# Remodelling a helical minibinder against a MafI family immunity protein

A tyrosine stands just beyond a run of acidic residues on one helix of the target, a MafI family immunity protein from an unclassified Chryseobacterium. Its ring lay at one end of the site occupied by an 86-residue minibinder.

Target sequence, possibly a single domain of the protein: MKLEDKILEIINVIESKHLNDPTKSDDYDEITNLLLSDVNQTIHVIENLNLDNLEHISSDFEELSYKFQSKEFVECLKKLEEKYPKKMSPEIQKGIEAYYGD

Starting binder sequence: SREELEEIIDFFIEKKLSNRPEELKVKVRKLAYRAIKDLGDEEEPKIKVAKKVLKVLGMKDKTDEELIEKVKEVIKEFKKELAAKQ

Co-folded model of the target and the binder:
Amino acid sequence: MKLEDKILEIINVIESKHLNDPTKSDDYDEITNLLLSDVNQTIHVIENLNLDNLEHISSDFEELSYKFQSKEFVECLKKLEEKYPKKMSPEIQKGIEAYYGD
Amino acid sequence: SREELEEIIDFFIEKKLSNRPEELKVKVRKLAYRAIKDLGDEEEPKIKVAKKVLKVLGMKDKTDEELIEKVKEVIKEFKKELAAKQ
């Protein structure tokens, strides 16, 4: 199963739960762990998810960037802000700032 | 106002955790941003959960892991309280 398919399956589980279901945090943790596994696959996922699904994972952008320390991931986030202006700007900005390399 | 609340959260994270490792700030910020996004459109619950998280950050003598676990705990307990009111 492709990473994108695993992420979409978990998002579907989250969307099936009540708004304030406390178990959603476990689902989001699973998404985080899956996305941390590979920077190139994660870039591919971000490039192919629609906006509604991206908003489920946008809170991970800073941690992903911090852990990956990847210029390519930062460029992915910059393109995402251009594609969807003002939709995920705080999360994208934190992801850009979490990269300390040149 | 979600963006405004996130900016306030950032300010207090940097202030209260200024002498702590950056990884702690990253993890706490993720948990706080996710909690306020996940609570839907009503502003009052978002403000309440943000205040609870920021209160945890004032706890002295806690390890990074203890702070992270306490932040997770207060968010989870708040969500249980909201679910019980429905």

All structures and binding outcomes here were computed, and none was measured. The binder laid its second helix across the target's Tyr66, Glu63, Glu62 and Asp60, while its first helix lay near the target's Glu91 and Lys94, and its fourth near Asn20 and Pro22. Each variant was built on, and compared with, the best design up to that point, which I call the template.

## 1. Asp10 to Thr and Asp38 to Tyr

My guess from the prediction was that Asp10 to Thr with Asp38 to Tyr left binding about unchanged. In the binder's first helix, Asp10 had formed a salt bridge with the target's Lys94, which threonine only grazed. In the second helix, Tyr38 gave up a salt bridge to the target's Lys24, but lay against Tyr28 and hydrogen-bonded to the backbone of Glu55 and His56. Gains and losses may have cancelled, and the starting design remained the template.

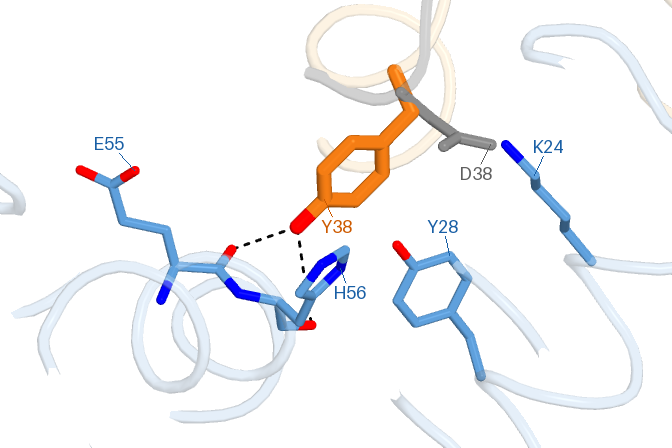
Asp38 to Tyr, with the old side chain in gray, the new one in orange and the target's Lys24, Tyr28, Glu55 and His56 in blue. Dashes in these pictures mark polar contacts in a single prediction; only those that persist from model to model count as bonds in the text.

## 2. Lys37 to Arg

The Lys37 to Arg form of the binder was predicted to grip the target far more tightly. From the second helix, lysine had reached the target's Ser58, Glu91 and the backbone of Glu55. Arginine kept Ser58 and Glu91, formed a salt bridge with Glu55 and hydrogen-bonded to the backbone of Lys87. Its broad guanidinium group can donate hydrogen bonds in several directions, which probably let it tie these parts of the target together. The binder's Glu6 and Tyr33 also settled against the target's Pro90. Arg37 was carried forward.

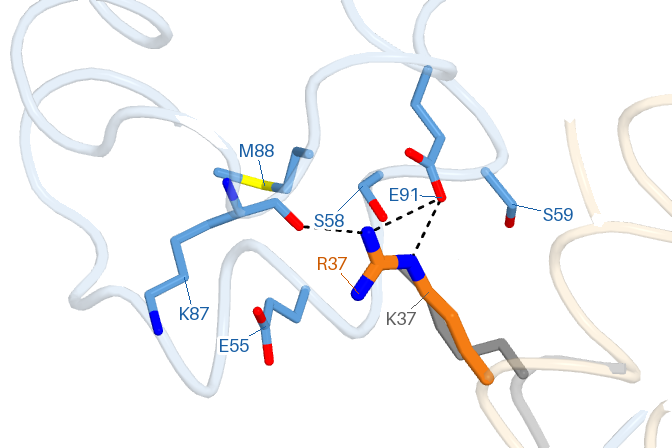
Lys37 to Arg among the target's Glu55, Ser58, Lys87 and Glu91.

## 3. Pro45 to Ala

Versus the template, the Pro45 to Ala variant was predicted to be the weaker binder. Neither residue at this third-helix position touched the target consistently, so direct contacts did not explain the result. The binder's Arg37 did lose its bond to the target's Lys87 backbone, hinting at an indirect effect on the fit. Pro45 stayed.

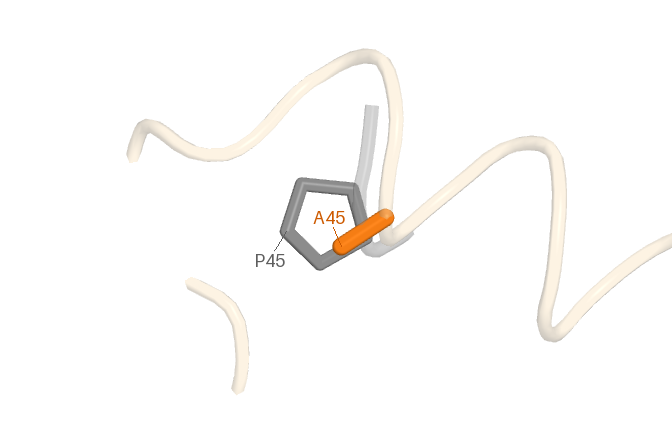
Pro45 to Ala, with no target residue near enough to be drawn.

## 4. Arg29 to Gln

Arg29 to Gln yielded a far looser binder in the calculation. Arg29, in the second helix, had formed a salt bridge with the target's Glu62 while lying against Lys94, despite their like charges. The variant could not be placed reliably on the target, so its contacts were unknown. I suspect the shorter, neutral glutamine could not replace the pairing with Glu62. Arg29 was kept.

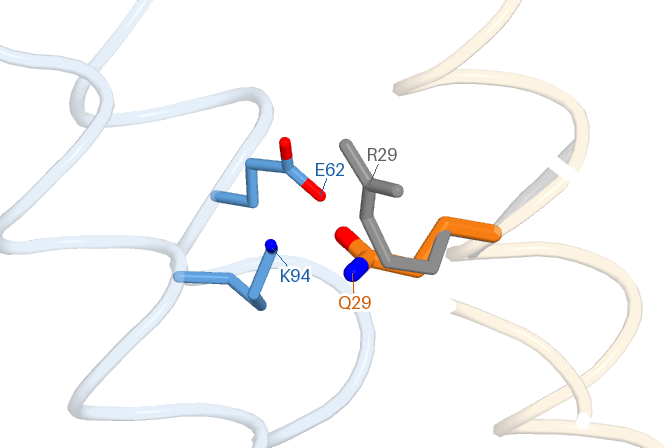
Arg29 to Gln, laid onto the template's pose beside the target's Glu62 and Lys94.

## 5. Asp10 to Ser

The model suggested that Asp10 to Ser enhanced recognition of the target. This first-helix position exchanged its salt bridge with the target's Lys94 for a hydrogen bond to the same residue. That exchange alone did not explain a gain, though it suggested that the negative charge was dispensable. Ser10 joined Arg37 in the template.

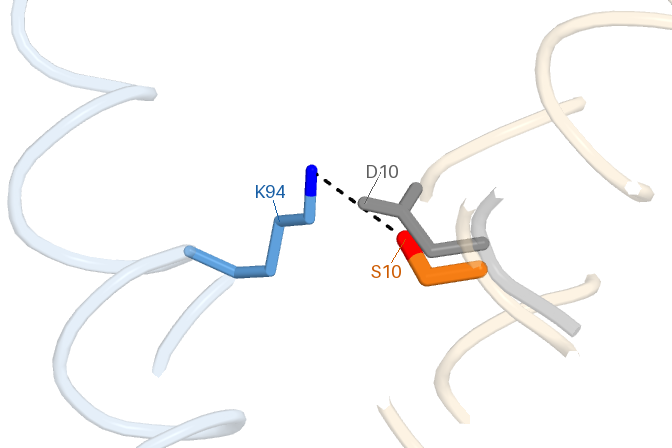
Asp10 to Ser next to the target's Lys94.

## 6. Glu22 to Arg

I read the prediction for Glu22 to Arg as leaving binding about where it was. Early in the second helix, Glu22 had rested on the target's Tyr66, close to the like charge of Glu62. Arginine kept Tyr66, touched and hydrogen-bonded to Tyr100, and bonded to the backbone of Glu97. The binder's Arg29 meanwhile fitted less closely against Glu62. Relieving a likely repulsion was apparently not enough, and the template stood.

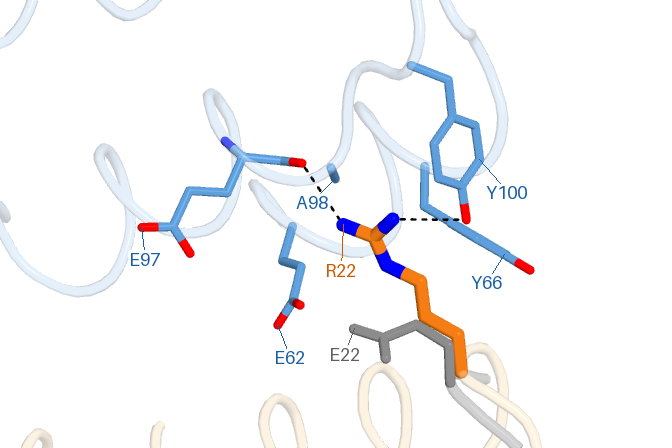
Glu22 to Arg near the target's Glu62, Tyr66, Glu97 and Tyr100.

## 7. Glu6 to Arg and Lys30 to Arg

With Glu6 to Arg and Lys30 to Arg, the modelled binder gripped the target less tightly. In the first helix, Arg6 stayed against the target's Pro90 and turned a like-charge approach to Glu91 into a salt bridge. In the second, Arg30 kept lysine's bridge to the target's Glu63 and added one to Asp29, leaving Ser59 for Thr32 and Asp60. These seemingly favorable contacts did not account for the loss, and neither mutation could be singled out. Both were dropped.

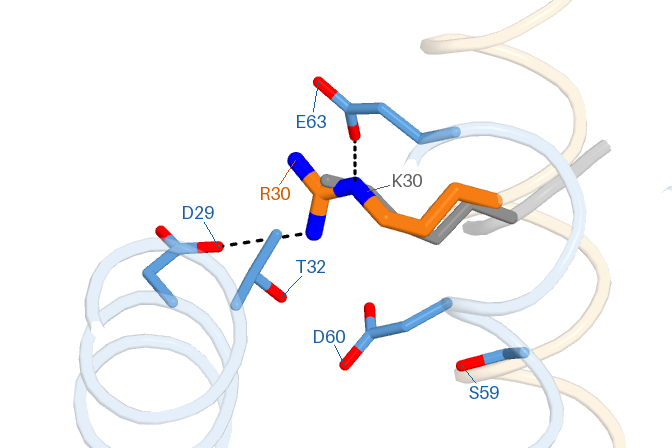
Lys30 to Arg with the target's Asp29, Thr32, Ser59, Asp60 and Glu63.

## 8. Ser10 to Thr

The Ser10 to Thr variant was computed to bind about as well as the template. Serine's hydrogen bond from the first helix to the target's Lys94 gave way to a glancing contact. Since losing that bond made little difference, it was probably not the main source of serine's earlier advantage. Ser10 remained.

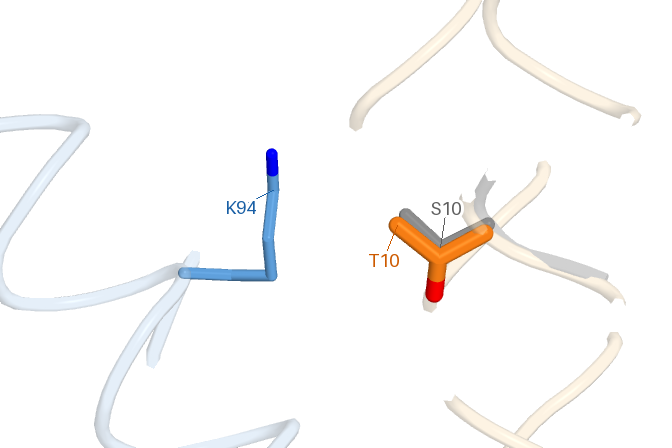
Ser10 to Thr beside the target's Lys94.

## 9. Glu6 to Ala and Arg34 to Leu

Glu6 to Ala and Arg34 to Leu, applied together, yielded a far looser predicted binder. Glu6 had rested on the target's Pro90 from the first helix. Arg34, in the second, had lain against the target's Tyr28, hydrogen-bonded to Ser59 and paired with Asp60. No dependable arrangement emerged for the variant. Leucine can make neither polar interaction, which made it a suspect, but alanine may have contributed too. Neither was adopted.

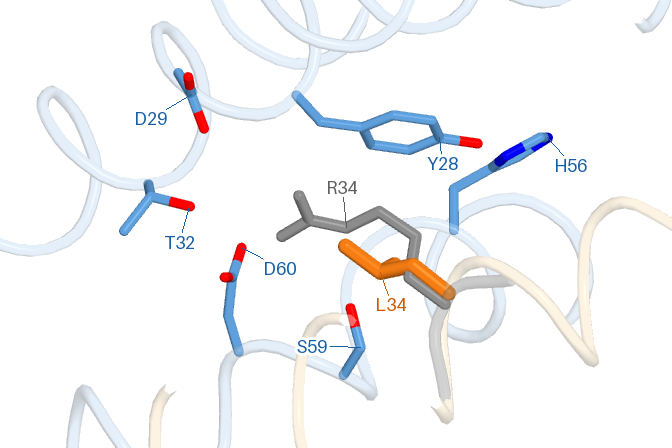
Arg34 to Leu, laid onto the template's pose near the target's Tyr28, Ser59 and Asp60.

## 10. Glu3 to Asp and Arg34 to Ile

The model indicated that Glu3 to Asp with Arg34 to Ile greatly hindered recognition. Asp3, in the first helix, still touched the target's Pro90. Ile34 lay against the target's Tyr28 and Ser59, but lost the hydrogen bond to Ser59 and the bridge to Asp60. The binder's Arg37 also lost its links to Glu55 and Lys87. Although again not isolated, a hydrophobic residue at position 34 seemed a poor match for this polar patch. The template was unchanged.

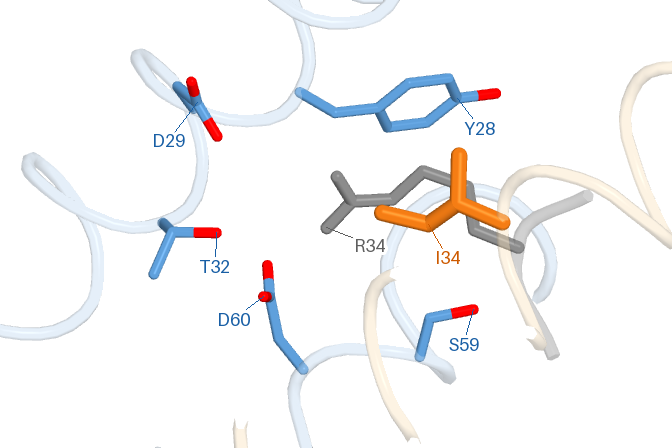
Arg34 to Ile facing the target's Tyr28, Ser59 and Asp60.

## 11. Ser10 to Lys and Glu23 to Arg

My estimate from the model was that Ser10 to Lys with Glu23 to Arg weakened binding greatly. Lys10, in the first helix, lost the bond to the target's Lys94 and only brushed Glu97. Arg23, in the second, stayed against the target's Tyr66 and hydrogen-bonded to it through its own backbone. The binder's Tyr33 shifted from Pro90 and Glu91 to Lys94. Both mutations added positive charge near target lysines, Lys94 and Lys67, so either might have disturbed the fit. Both were discarded.

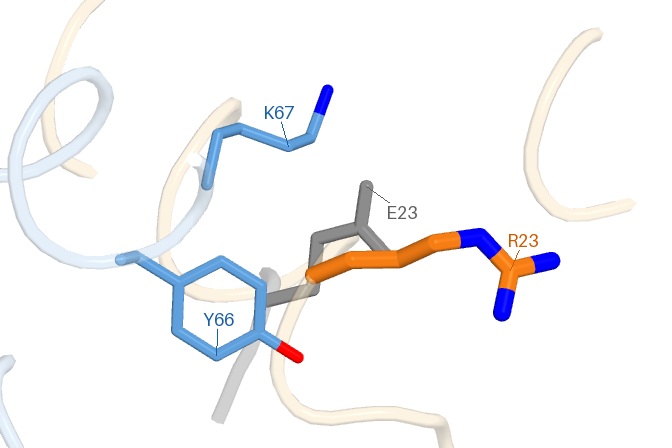
Glu23 to Arg beside the target's Tyr66 and Lys67.

## 12. Val26 to Asn

The Val26 to Asn form was expected to grip the target far less tightly. From the second helix, valine had nestled among the target's Glu62, Glu63 and Tyr66, and without it the model found no convincing placement. Even glutamates offer nonpolar stems to lean on, and asparagine would probably shed water there without gaining good partners. Val26 stayed.

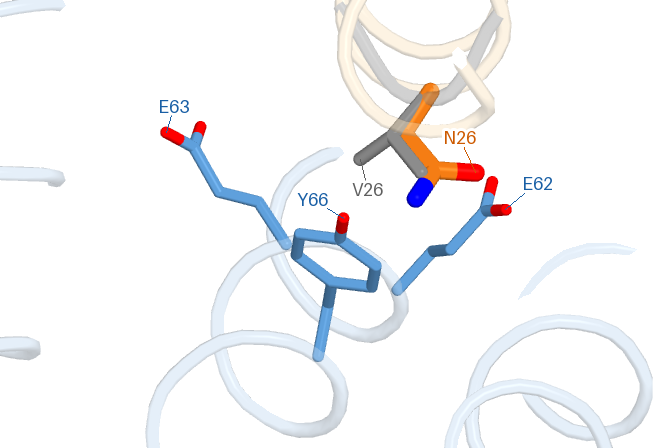
Val26 to Asn, laid onto the template's pose with the target's Glu62, Glu63 and Tyr66.

## 13. Arg37 to Asn

Against the template, the Arg37 to Asn variant was predicted to be much the weaker binder. Asparagine managed a hydrogen bond to the target's Glu91, but lost Glu55, Ser58 and the Lys87 backbone. It presumably lacked both the reach and the charge needed at this point on the second helix. Arg37 was retained.

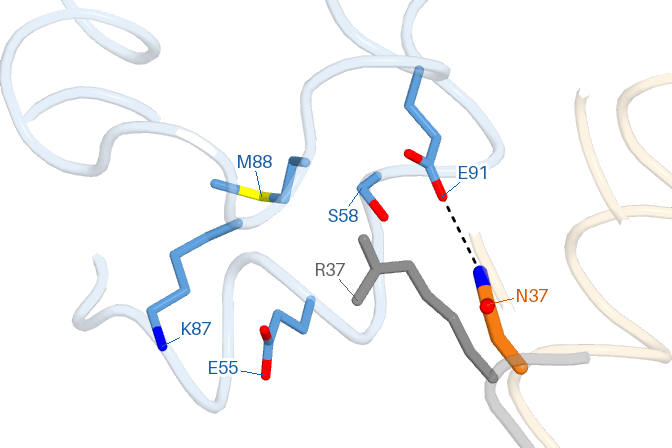
Arg37 to Asn among the target's Glu55, Ser58, Lys87 and Glu91.

## 14. Arg37 to Lys

Arg37 to Lys yielded a looser binder in the model. Lysine recovered its original contacts with the target's Ser58, Glu91 and Glu55 backbone, but not arginine's salt bridge to Glu55 or its bond to Lys87. The penalty was smaller than with asparagine, suggesting that a long cation did part of the job and the guanidinium group did the rest. Arg37 again stayed.

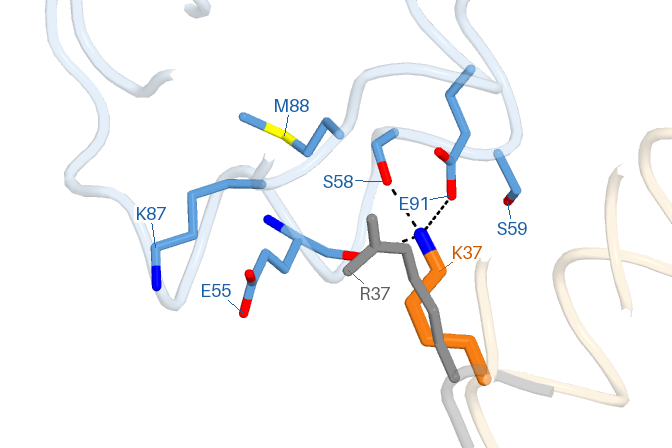
Arg37 to Lys with the target's Glu55, Ser58, Lys87 and Glu91.

## 15. Glu22 to Tyr and Ala83 to Tyr

Our model suggested that Glu22 to Tyr with Ala83 to Tyr enhanced recognition. Tyr22 replaced a like-charge approach to the target's Glu62 with a hydrogen bond, and lay against Tyr66 and Ala98. In the fourth helix, Ala83 had touched only the target's Asn20, whereas tyrosine also covered His18 and Pro22. The rings plausibly buried more surface at both ends of the interface, though their shares could not be separated. Both entered the template.

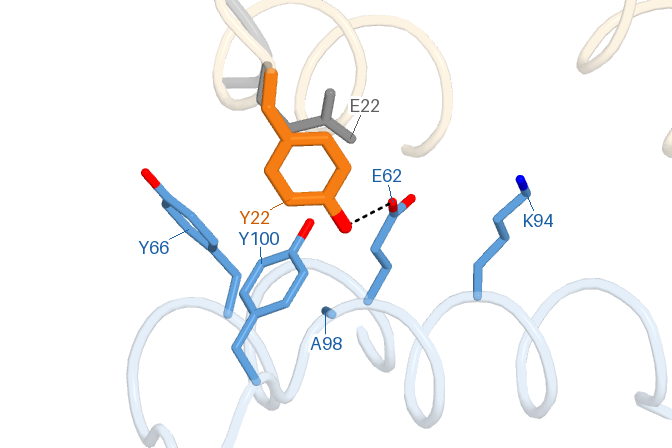
Glu22 to Tyr near the target's Glu62, Tyr66 and Ala98.

## 16. Glu3 to Ile and Ser10 to Leu

Going by the prediction, Glu3 to Ile with Ser10 to Leu weakened binding. In the first helix, Ile3 touched the target's Pro90 as glutamate had, and Leu10 leaned on Lys94, which serine by now only skimmed. Elsewhere, the binder's Tyr22 left the target's Ala98, and its Lys27 lost a salt bridge to Glu63. The hydrophobic pair may have nudged the second helix out of place, and was not kept.

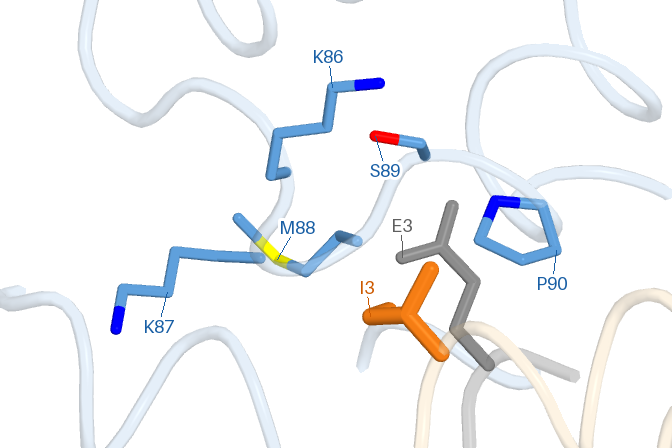
Glu3 to Ile near the target's Lys87, Ser89 and Pro90.

## 17. Glu6 to Tyr

The Glu6 to Tyr form was predicted to hold the target less tightly. The ring lay against the target's Pro90 and Glu91 and removed a like-charge pairing. However, the binder's Tyr33 lost its contact with Pro90, and its Arg2 lost a bond to the Lys87 backbone. The new ring on the first helix may have displaced useful neighbors, so Glu6 remained.

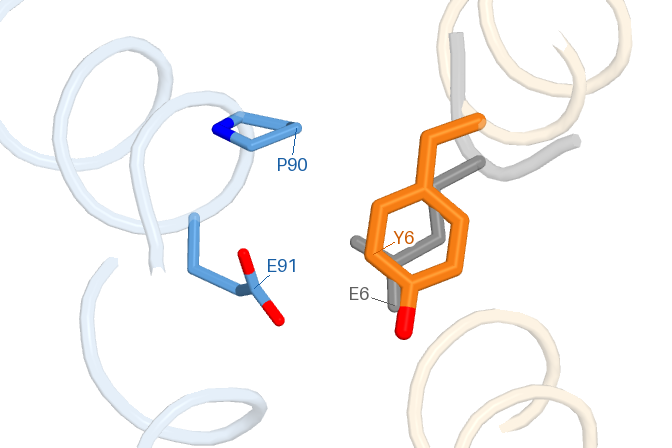
Glu6 to Tyr against the target's Pro90 and Glu91.

## 18. Tyr83 to Val

Versus the template, the Tyr83 to Val variant was an about equally good binder in the model. From the fourth helix, valine touched the target's Leu19 and Asn20 in place of His18, Asn20 and Pro22. A ring therefore seemed unnecessary here. That hinted that the binder's Tyr22 supplied the earlier gain, although valine and tyrosine might both improve on alanine. Tyr83 was kept.

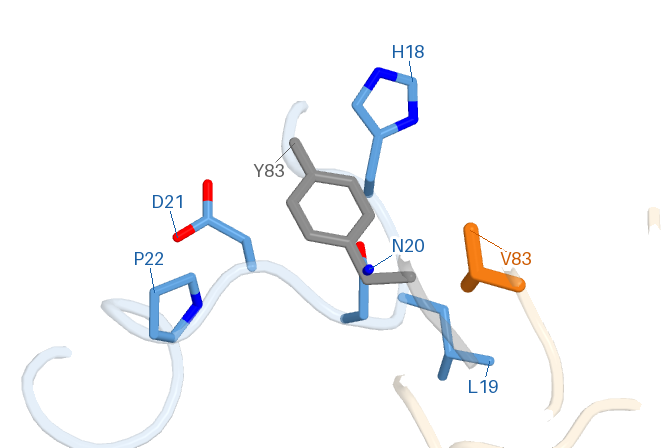
Tyr83 to Val beside the target's His18, Leu19, Asn20 and Pro22.

## The final design and what the target wants

Variant 15 was the best overall, carrying Asp10 to Ser, Glu22 to Tyr, Lys37 to Arg and Ala83 to Tyr. It had a confidently modelled interface and was predicted to bind far better than the starting design.

Final binder sequence: SREELEEIISFFIEKKLSNRPYELKVKVRKLAYRAIRDLGDEEEPKIKVAKKVLKVLGMKDKTDEELIEKVKEVIKEFKKELYAKQ

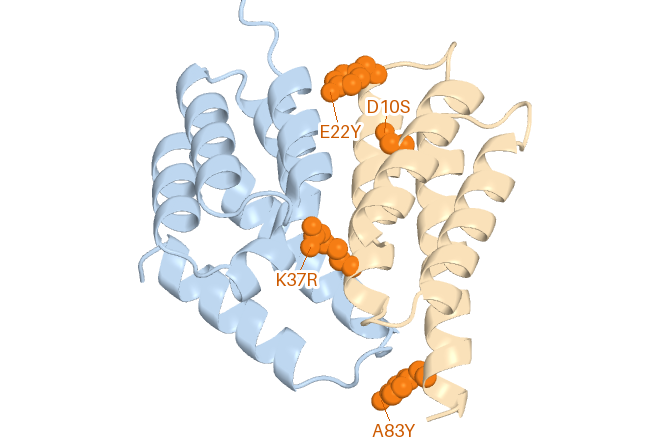
The final complex, with the target in pale blue, the binder in pale orange and the side chains that differ from the start as orange spheres.

The predictions favored an interface carried by the binder's second helix. Position 37 needed arginine, which in the final design linked the target's Ser58, Glu91 and Lys87 backbone. The binder's Arg29 opposite Glu62, and its compact, nonpolar Val26 against Glu62 and Glu63, were also strongly preferred over the neutral amides tried. Arg34 opposite the target's Asp29 and Asp60 looked important, though it was only replaced alongside other mutations.

Around that core, the predictions favored a small hydroxyl-bearing residue at binder position 10 and probably tyrosine at 22, while 83 accepted tyrosine or valine. Glu6 and Pro45 were best left alone, despite one facing a like charge and the other making no steady contact. The changes to avoid were short or neutral replacements for the central arginines, a polar amide at 26, and extra bulk or positive charge on the first helix. New salt bridges alone did not assure better predicted binding, and several apparent local gains came with lost contacts elsewhere.